User: A tryptophan on a target loop touches two strands of my 80-residue minibinder. The target is a peptidase C45 hydrolase domain-containing protein from leotiomyceta.

Target: MVNEAGMLGKIGFNSLGVGVVSNAIRVQGVDPSRIPVHLGLRIVLESASAKEAIAALEAMGMAASAHMLIGDADFAQGCEFTSKTFIKLPIDSRGRIMHSNHLHAEHTGLNEDFWLKDSFFRVEQMETLTDAITGEPSSLDVCNVFKDETEFPFAICRAQEQGSNCATLFSIVMDLKLKEAVVIQGRPTHPDATFVLRLD

Starting binder: MIEELKELFKRFLEYFGLGDITEEEFEEEFEEMFKEYKLYYKEEENGEWQYRDPYSELSLYWKKPGFLVQVVDKVYDEDF

Structure prediction before any mutation:
């Protein structure tokens, strides 16, 4: 499960349905005696449950900043961490957690770099689009969210057009119960490939 | 700093029950981890360090039906 120099090999899910994705957060400070971000992802993928994974990361402490969305079929939390803090974000009343590239919770005494101003719009737009889905979403419902170009080129679906320095590399919907995923490679409106990954 | 990272990596391997590897195997695994460390851990002008990678993301977890979802963008600029 490798794409773009092993990027997909760092996020994913394991045979027990424990999954992880991560979001870049820029906060100054690195503690080299703590767990680097990519080793934290390996810890999650070796864990027996989302609760176990989250507890392990919190206990060990992270070397630098990121958000990791860690879940299984029963439980999930968004984990915002820095070299000094670790804050867990709960699911909302509709059973969702959404995150982009800025800290949502209050982390005292930190110097956050808001390096992607579109980060605020992209997560707000995802909330709006998923609010409009009635009932339990299908994989296709979520894949249609990936195609949204509202406020392009600062949209969910991105390409290097109109002065943008960002382009969508891939999108993934992991079904943690069925232990399978749909991957859309490239720009979601004009994908290079679509494929399904299965553990069994 | 390198010795601290090696000690951390030893504890990491022990956590997964992989602590009884050869010295050669350890050095190979450490070098792979250290390459990623050097790629993404940057020193700024004020002497402070920051983790930076060339990706930005939008993520969703939805309990019913148990979806974990991400859109990954590549950021193409001189920061990397």
């Amino acid at each position: 499960m490798v794409n773009e120099a092993g990027m997909l090999g760092k996020i994913g899910f394991n045979s027990l349905g424990v999954g992880v994705v991560s979001n870049a957060i820029r906060v100054q400070g690195v503690d080299p005696s703590r767990i680097p971000v990519h080793l934290g992802l390996r810890i999650v993928l070796e864990s027996a449950s989302a609760k176990e994974a989250i507890a392990a990361l919190e206990a060990m402490g992270m070397a630098a900043s990121a958000h990791m969305l860690i879940g299984d079929a029963d439980f999930a939390q968004g984990c915002e961490f820095t070299s000094k803090t670790f804050i867990k974000l709960p699911i909302d009343s509709r059973g969702r957690i959404m995150h982009s590239n800025h800290l949502h919770a209050e982390h005292t005494g930190l110097n956050e770099d808001f390096w992607l101003k579109d980060s605020f719009f992209r997560v707000e737009q995802m909330e709006t689009l998923t609010d409009a889905i009635t009932g339990e979403p299908s994989s296709l419902d979520v894949c249609n969210v990936f195609k949204d170009e509202t406020e392009f080129p600062f949209a969910i679906c991105r390409a290097q057009e109109q002065g943008s320095n960002c382009a969508t590399l891939f999108s993934i919907v992991m079904d943690l119960k069925l232990k399978e995923a749909v991957v859309i490679q490239g720009r979601p409106t004009h994908p290079d490939a679509t494929f399904v990954l299965r553990l069994d | 700093m390198i010795e601290e990272l090696k000690e951390l990596f030893k504890r990491f391997l022990e956590y997964f029950g992989l602590g009884d590897i050869t010295e050669e195997e350890f050095e190979e695994e450490f070098e792979e981890m250290f390459k990623e460390y050097k790629l993404y851990y940057k020193e700024e002008e004020n002497g402070e360090w920051q983790y930076r990678d060339p990706y930005s993301e939008l993520s969703l977890y939805w309990k019913k039906p148990g979806f974990l979802v991400q859109v990954v963008d590549k950021v193409y600029d001189e920061d990397f």

Advisor: All structures and binding effects here are predicted, not measured. Each binder mutant is compared with the template, the best design so far.

User: Does E4F with N46Y damage the interface? Binder Glu4, in helix 1, grazes target Pro32, and loop residue Asn46 grazes target Gln28.

Advisor: No, predicted binding holds, so the template stays. Phe4 rests against target Pro32 and Ser33, while Tyr46 finds no steady partner. Covering this loop apparently adds little.

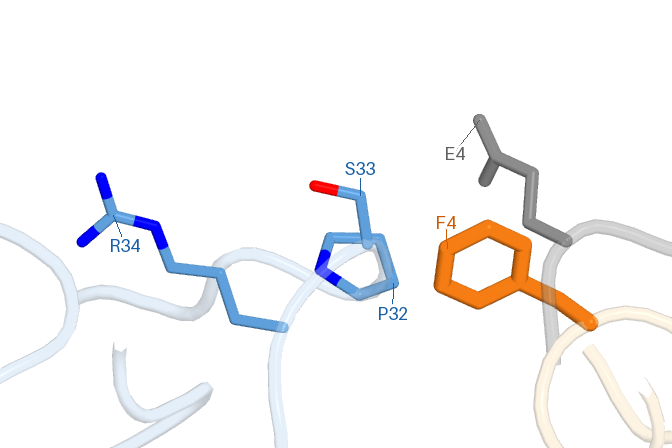
E4F near target Pro32, Ser33 and Arg34, with the old side chain gray, the new one orange and target residues blue. These views use one predicted model apiece and draw its polar contacts as dashes; a bond that most other predictions lack is treated as absent in the text.

User: Should we expect improvement from L5Y with S56D? Leu5, in helix 1, touches target Pro32, and Ser56, in strand 3, meets that target tryptophan, Trp115.

Advisor: No, expect no meaningful change. Tyr5 adds target Pro36. Asp56 forms salt bridges with target Arg122 and Arg158, but repulsion from target Asp118 may offset them.

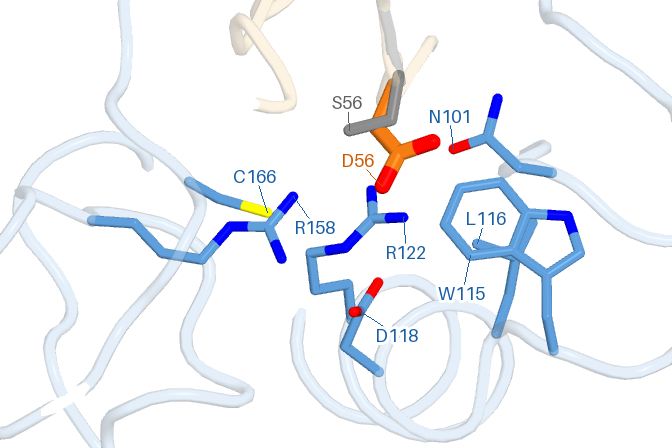
S56D among target Trp115, Asp118, Arg122 and Arg158.

User: What's the verdict on F16N? Phe16, in helix 1, lies against Ile43 and Glu46 on a target helix.

Advisor: Indifferent: no real change is predicted. Asn16 makes no lasting contact, though new hydrogen bonds elsewhere, to target Gln28 and Arg158, may compensate.

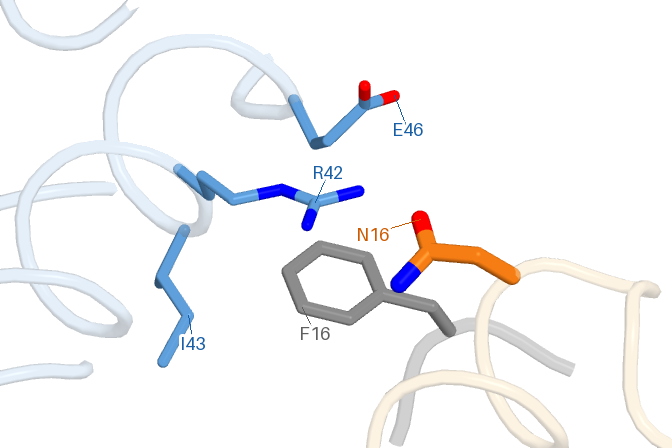
F16N beside target Arg42, Ile43 and Glu46.

User: Is L8Y with L58V favorable or unfavorable? Leu8, in helix 1, covers target Arg34, Ile35 and Pro36. Leu58, in strand 3, contacts target Arg122, Val123, Met126 and Ile156.

Advisor: Neither; the prediction is neutral. Tyr8 keeps the same partners, and the shorter Val58 retains target Arg122 and Met126, which may suffice.

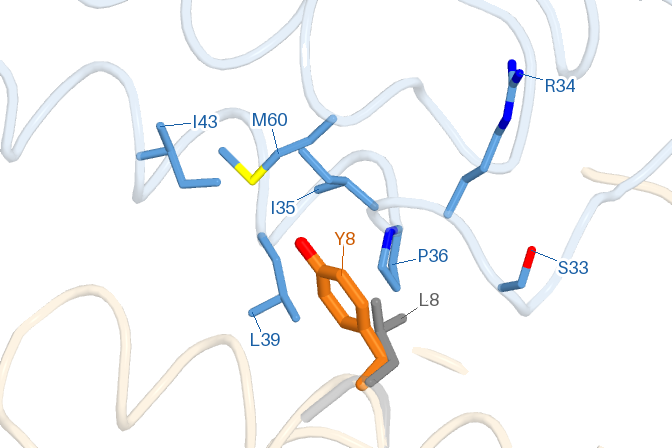
L8Y near target Arg34, Ile35 and Pro36.

User: Does F12I with V75W harm the interface? Phe12, in helix 1, meets target Leu39, Arg42 and Ile43. Val75, in strand 4, touches target Trp115 and Cys166.

Advisor: No, binding is expected to hold. Ile12 keeps target Leu39 and Ile43, while Trp75 trades target Trp115 for Leu116, perhaps an even hydrophobic exchange.

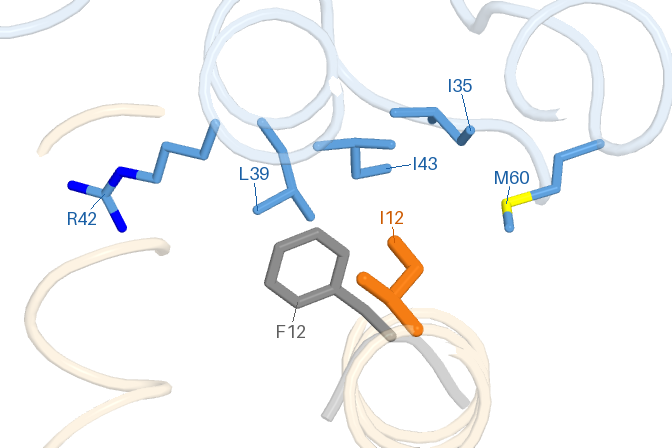
F12I beside target Leu39, Arg42 and Ile43.

User: Would F9I improve the binder? Phe9, in helix 1, leans on target Leu39.

Advisor: No, expect much the same binding. Ile9 only brushes that leucine, but a new salt bridge from binder Glu29 to target Arg42 may make up the difference.

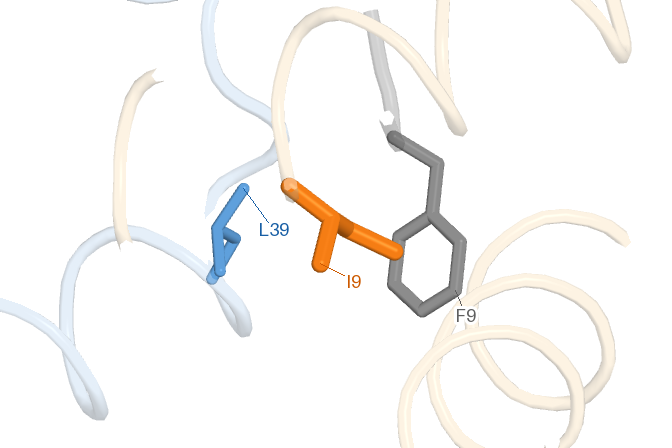
F9I beside target Leu39.

User: What's the verdict on F12Y, back at the ring touching target Leu39, Arg42 and Ile43?

Advisor: No real change is predicted. Tyr12 retains target Leu39 and Ile43, and its hydroxyl gains no hydrogen bond to the target, so it seems to add little.

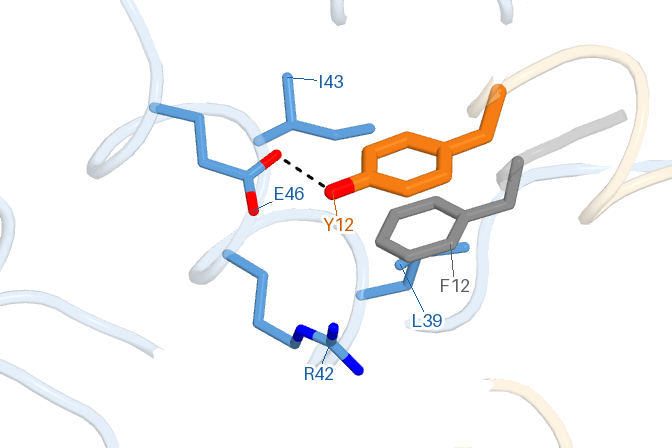
F12Y near target Leu39, Arg42, Ile43 and Glu46.

User: State whether F12K, replacing that same ring, is favorable or unfavorable.

Advisor: Neither, by prediction, so the starting design remains the template. Lys12 touches target Leu39 and hydrogen-bonds to the backbone of target Arg34. This position apparently needs no ring.

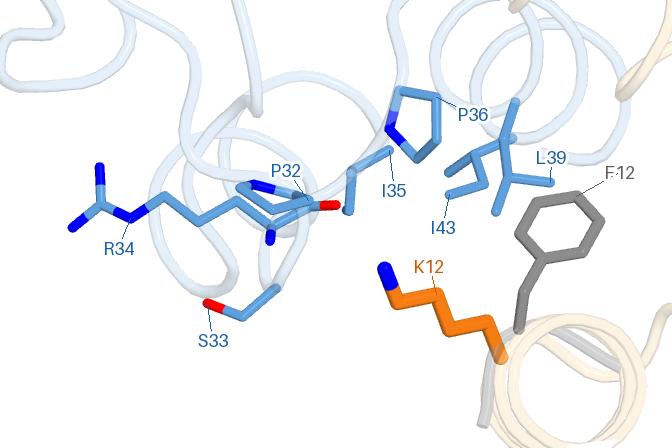
F12K near target Arg34, Leu39 and Ile43.

User: Does L8A with S59A damage the interface? Leu8 covers target Arg34 through Pro36. Ser59, in strand 3, hydrogen-bonds to target Asn23 and pairs backbones with target His99.

Advisor: No, predicted binding improves, and this mutant becomes the template. Ala59 keeps only the backbone pairing. Ala8 touches target Ser33 and Arg34, while binder Tyr15 gains target Ile43 and Ala56. Helix 1 may settle better, but neither mutation can be credited alone.

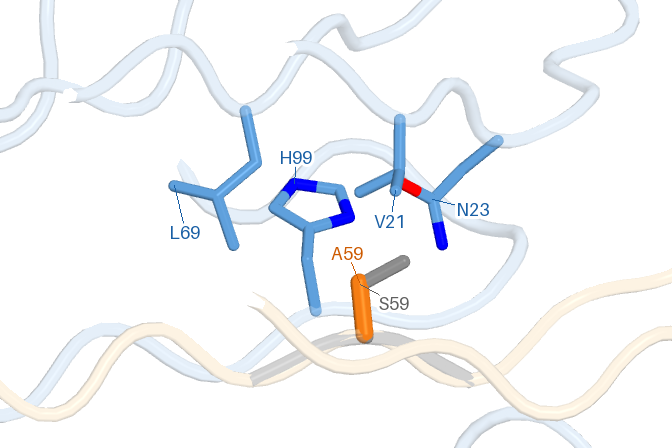
S59A among target Val21, Asn23, Leu69 and His99.

User: Should we expect improvement from V69L with Q70L, in strand 4? Val69 contacts target Val142, Phe146 and Val173. Gln70 touches target Val21 and hydrogen-bonds to the target backbone at Ser22 and Ile172.

Advisor: No, expect a decline, so neither is kept. The leucines preserve those contacts except the bond to target Ser22. Losing it may leave a backbone group unsatisfied, although crowding by Leu69 could also contribute.

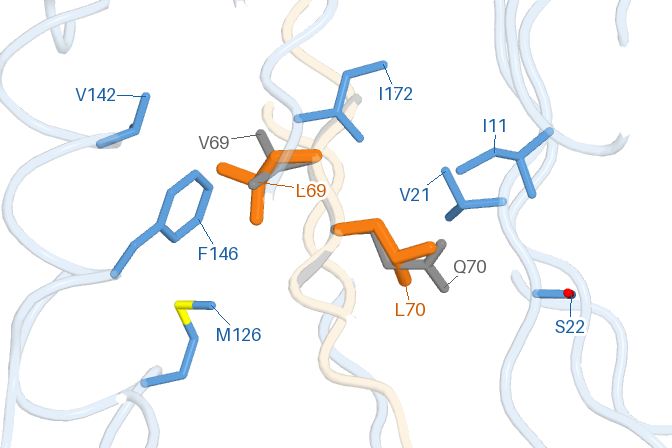
V69L and Q70L among target Val21, Ser22, Val142 and Phe146.

User: What's the verdict on F16M, at the ring lying against target Ile43 and Glu46?

Advisor: Favorable: stronger binding is predicted, and the mutation joins the template. Met16 touches the same pair. Its flexible chain may fit more comfortably while keeping contacts that asparagine loses, though the contacts alone don't explain the gain.

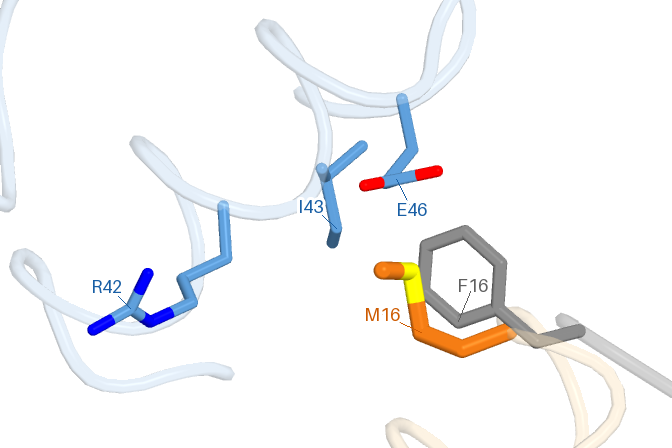
F16M beside target Arg42, Ile43 and Glu46.

User: Is M16W with F67R favorable or unfavorable? Met16 touches target Ile43 and Glu46. Phe67, in strand 4, nestles among target Pro137, Ser138, Ser139, Val142, Val173 and Asp175.

Advisor: Unfavorable: predicted binding is far weaker, and the template stays. Trp16 meets target Ile43, Ser47 and Glu52. Arg67 hydrogen-bonds to the target backbone at Pro137 and touches Ser138, but loses both valines. Vacating that hydrophobic pocket is a plausible cause, though the bulky tryptophan may share the blame.

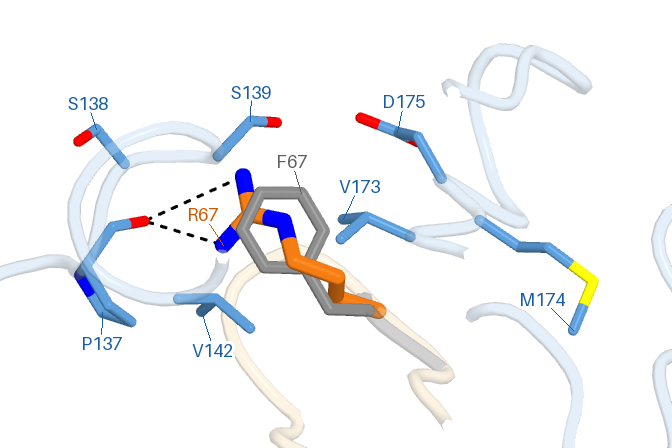
F67R among target Pro137, Ser138, Val142 and Val173.

User: Does E44D with Y51F hurt the interface? Glu44, in strand 1, has no steady target partner. Tyr51, in strand 2, touches target Val37 and Ala64.

Advisor: No, binding is predicted to benefit, and both enter the template. Asp44 still lacks a partner, and Phe51 keeps the same neighbors. These nonpolar residues may prefer a ring without a hydroxyl, but the mutations' effects can't be separated.

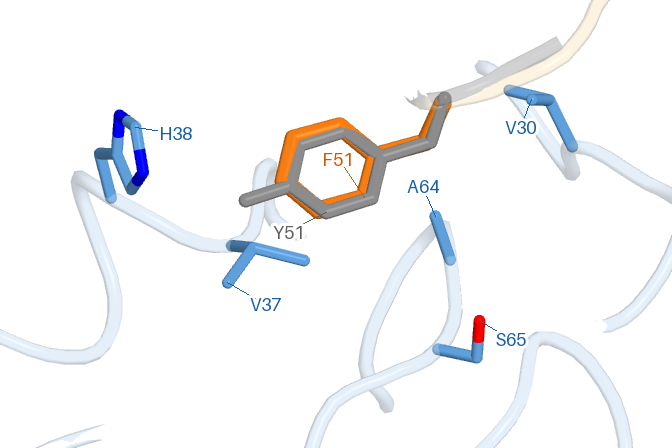
Y51F near target Val37, His38 and Ala64.

User: Would L5V with F12Y improve the binder? Leu5 now only skims target Pro32 and Pro36, while Phe12 still meets target Leu39, Arg42 and Ile43.

Advisor: No, expect no meaningful change, so neither is kept. Val5 grazes target Pro32, and Tyr12 keeps the ring's partners, again suggesting tolerant positions.

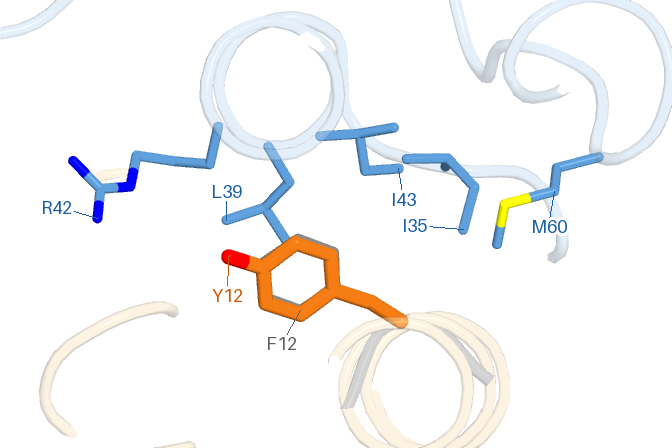
F12Y beside target Leu39, Arg42 and Ile43.

User: What's the verdict on E4A? Glu4 now rests against target Pro32 and Ser33.

Advisor: Indifferent: predicted binding is about the same. Ala4 keeps both contacts, so the charge seems dispensable.

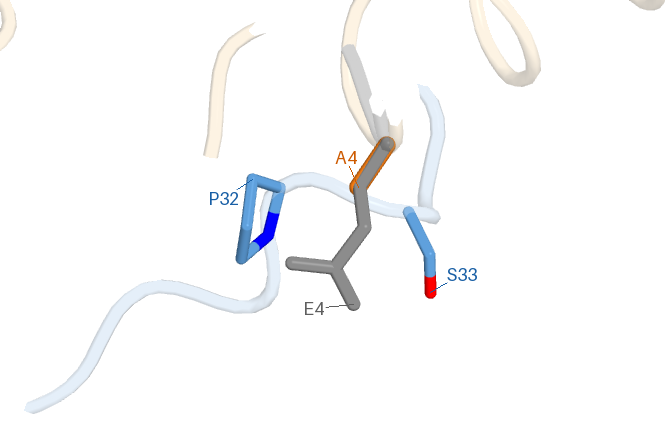
E4A beside target Pro32 and Ser33.

User: Which design ranks best overall?

Advisor: The template carrying L8A, F16M, E44D, Y51F and S59A. It is predicted to bind far better than the start, with a confidently modelled interface.

Its sequence: MIEELKEAFKRFLEYMGLGDITEEEFEEEFEEMFKEYKLYYKEDENGEWQFRDPYSELALYWKKPGFLVQVVDKVYDEDF

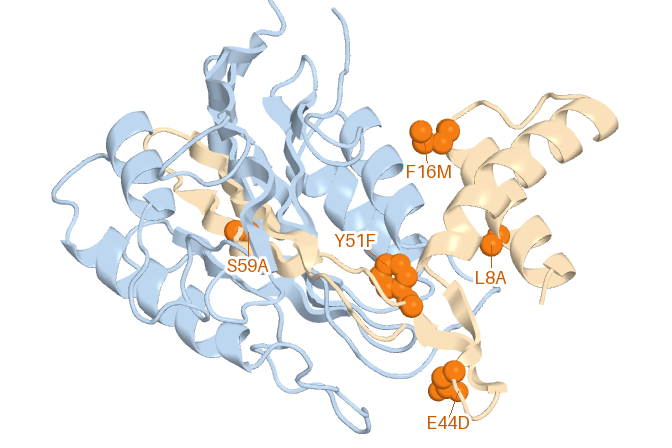
The whole final complex, with the target pale blue, the binder pale orange and side chains that differ from the start as orange spheres.

User: What does this target want from a binder?

Advisor: The predictions favor binder strands 3 and 4 pairing with the target's backbone, with Leu60, Tyr61, Trp62 and Leu68 supplying hydrophobic contact, although no mutant probes those residues. In strand 4, they favor aromatic Phe67 against the target's valines, compact Val69 and hydrogen-bonding Gln70. They also favor small alanines at binder positions 8 and 59, and nonpolar Phe51 together with Asp44. These preferences come from paired mutations; only flexible Met16 shows a gain on its own.

Binder positions 4, 5, 9 and 12 tolerate the replacements tried, and extra salt bridges from position 56 bring no evident gain. The combinations to avoid are arginine at 67 with tryptophan at 16, and leucines at 69 and 70, which respectively give up hydrophobic packing and a hydrogen bond to the target's backbone.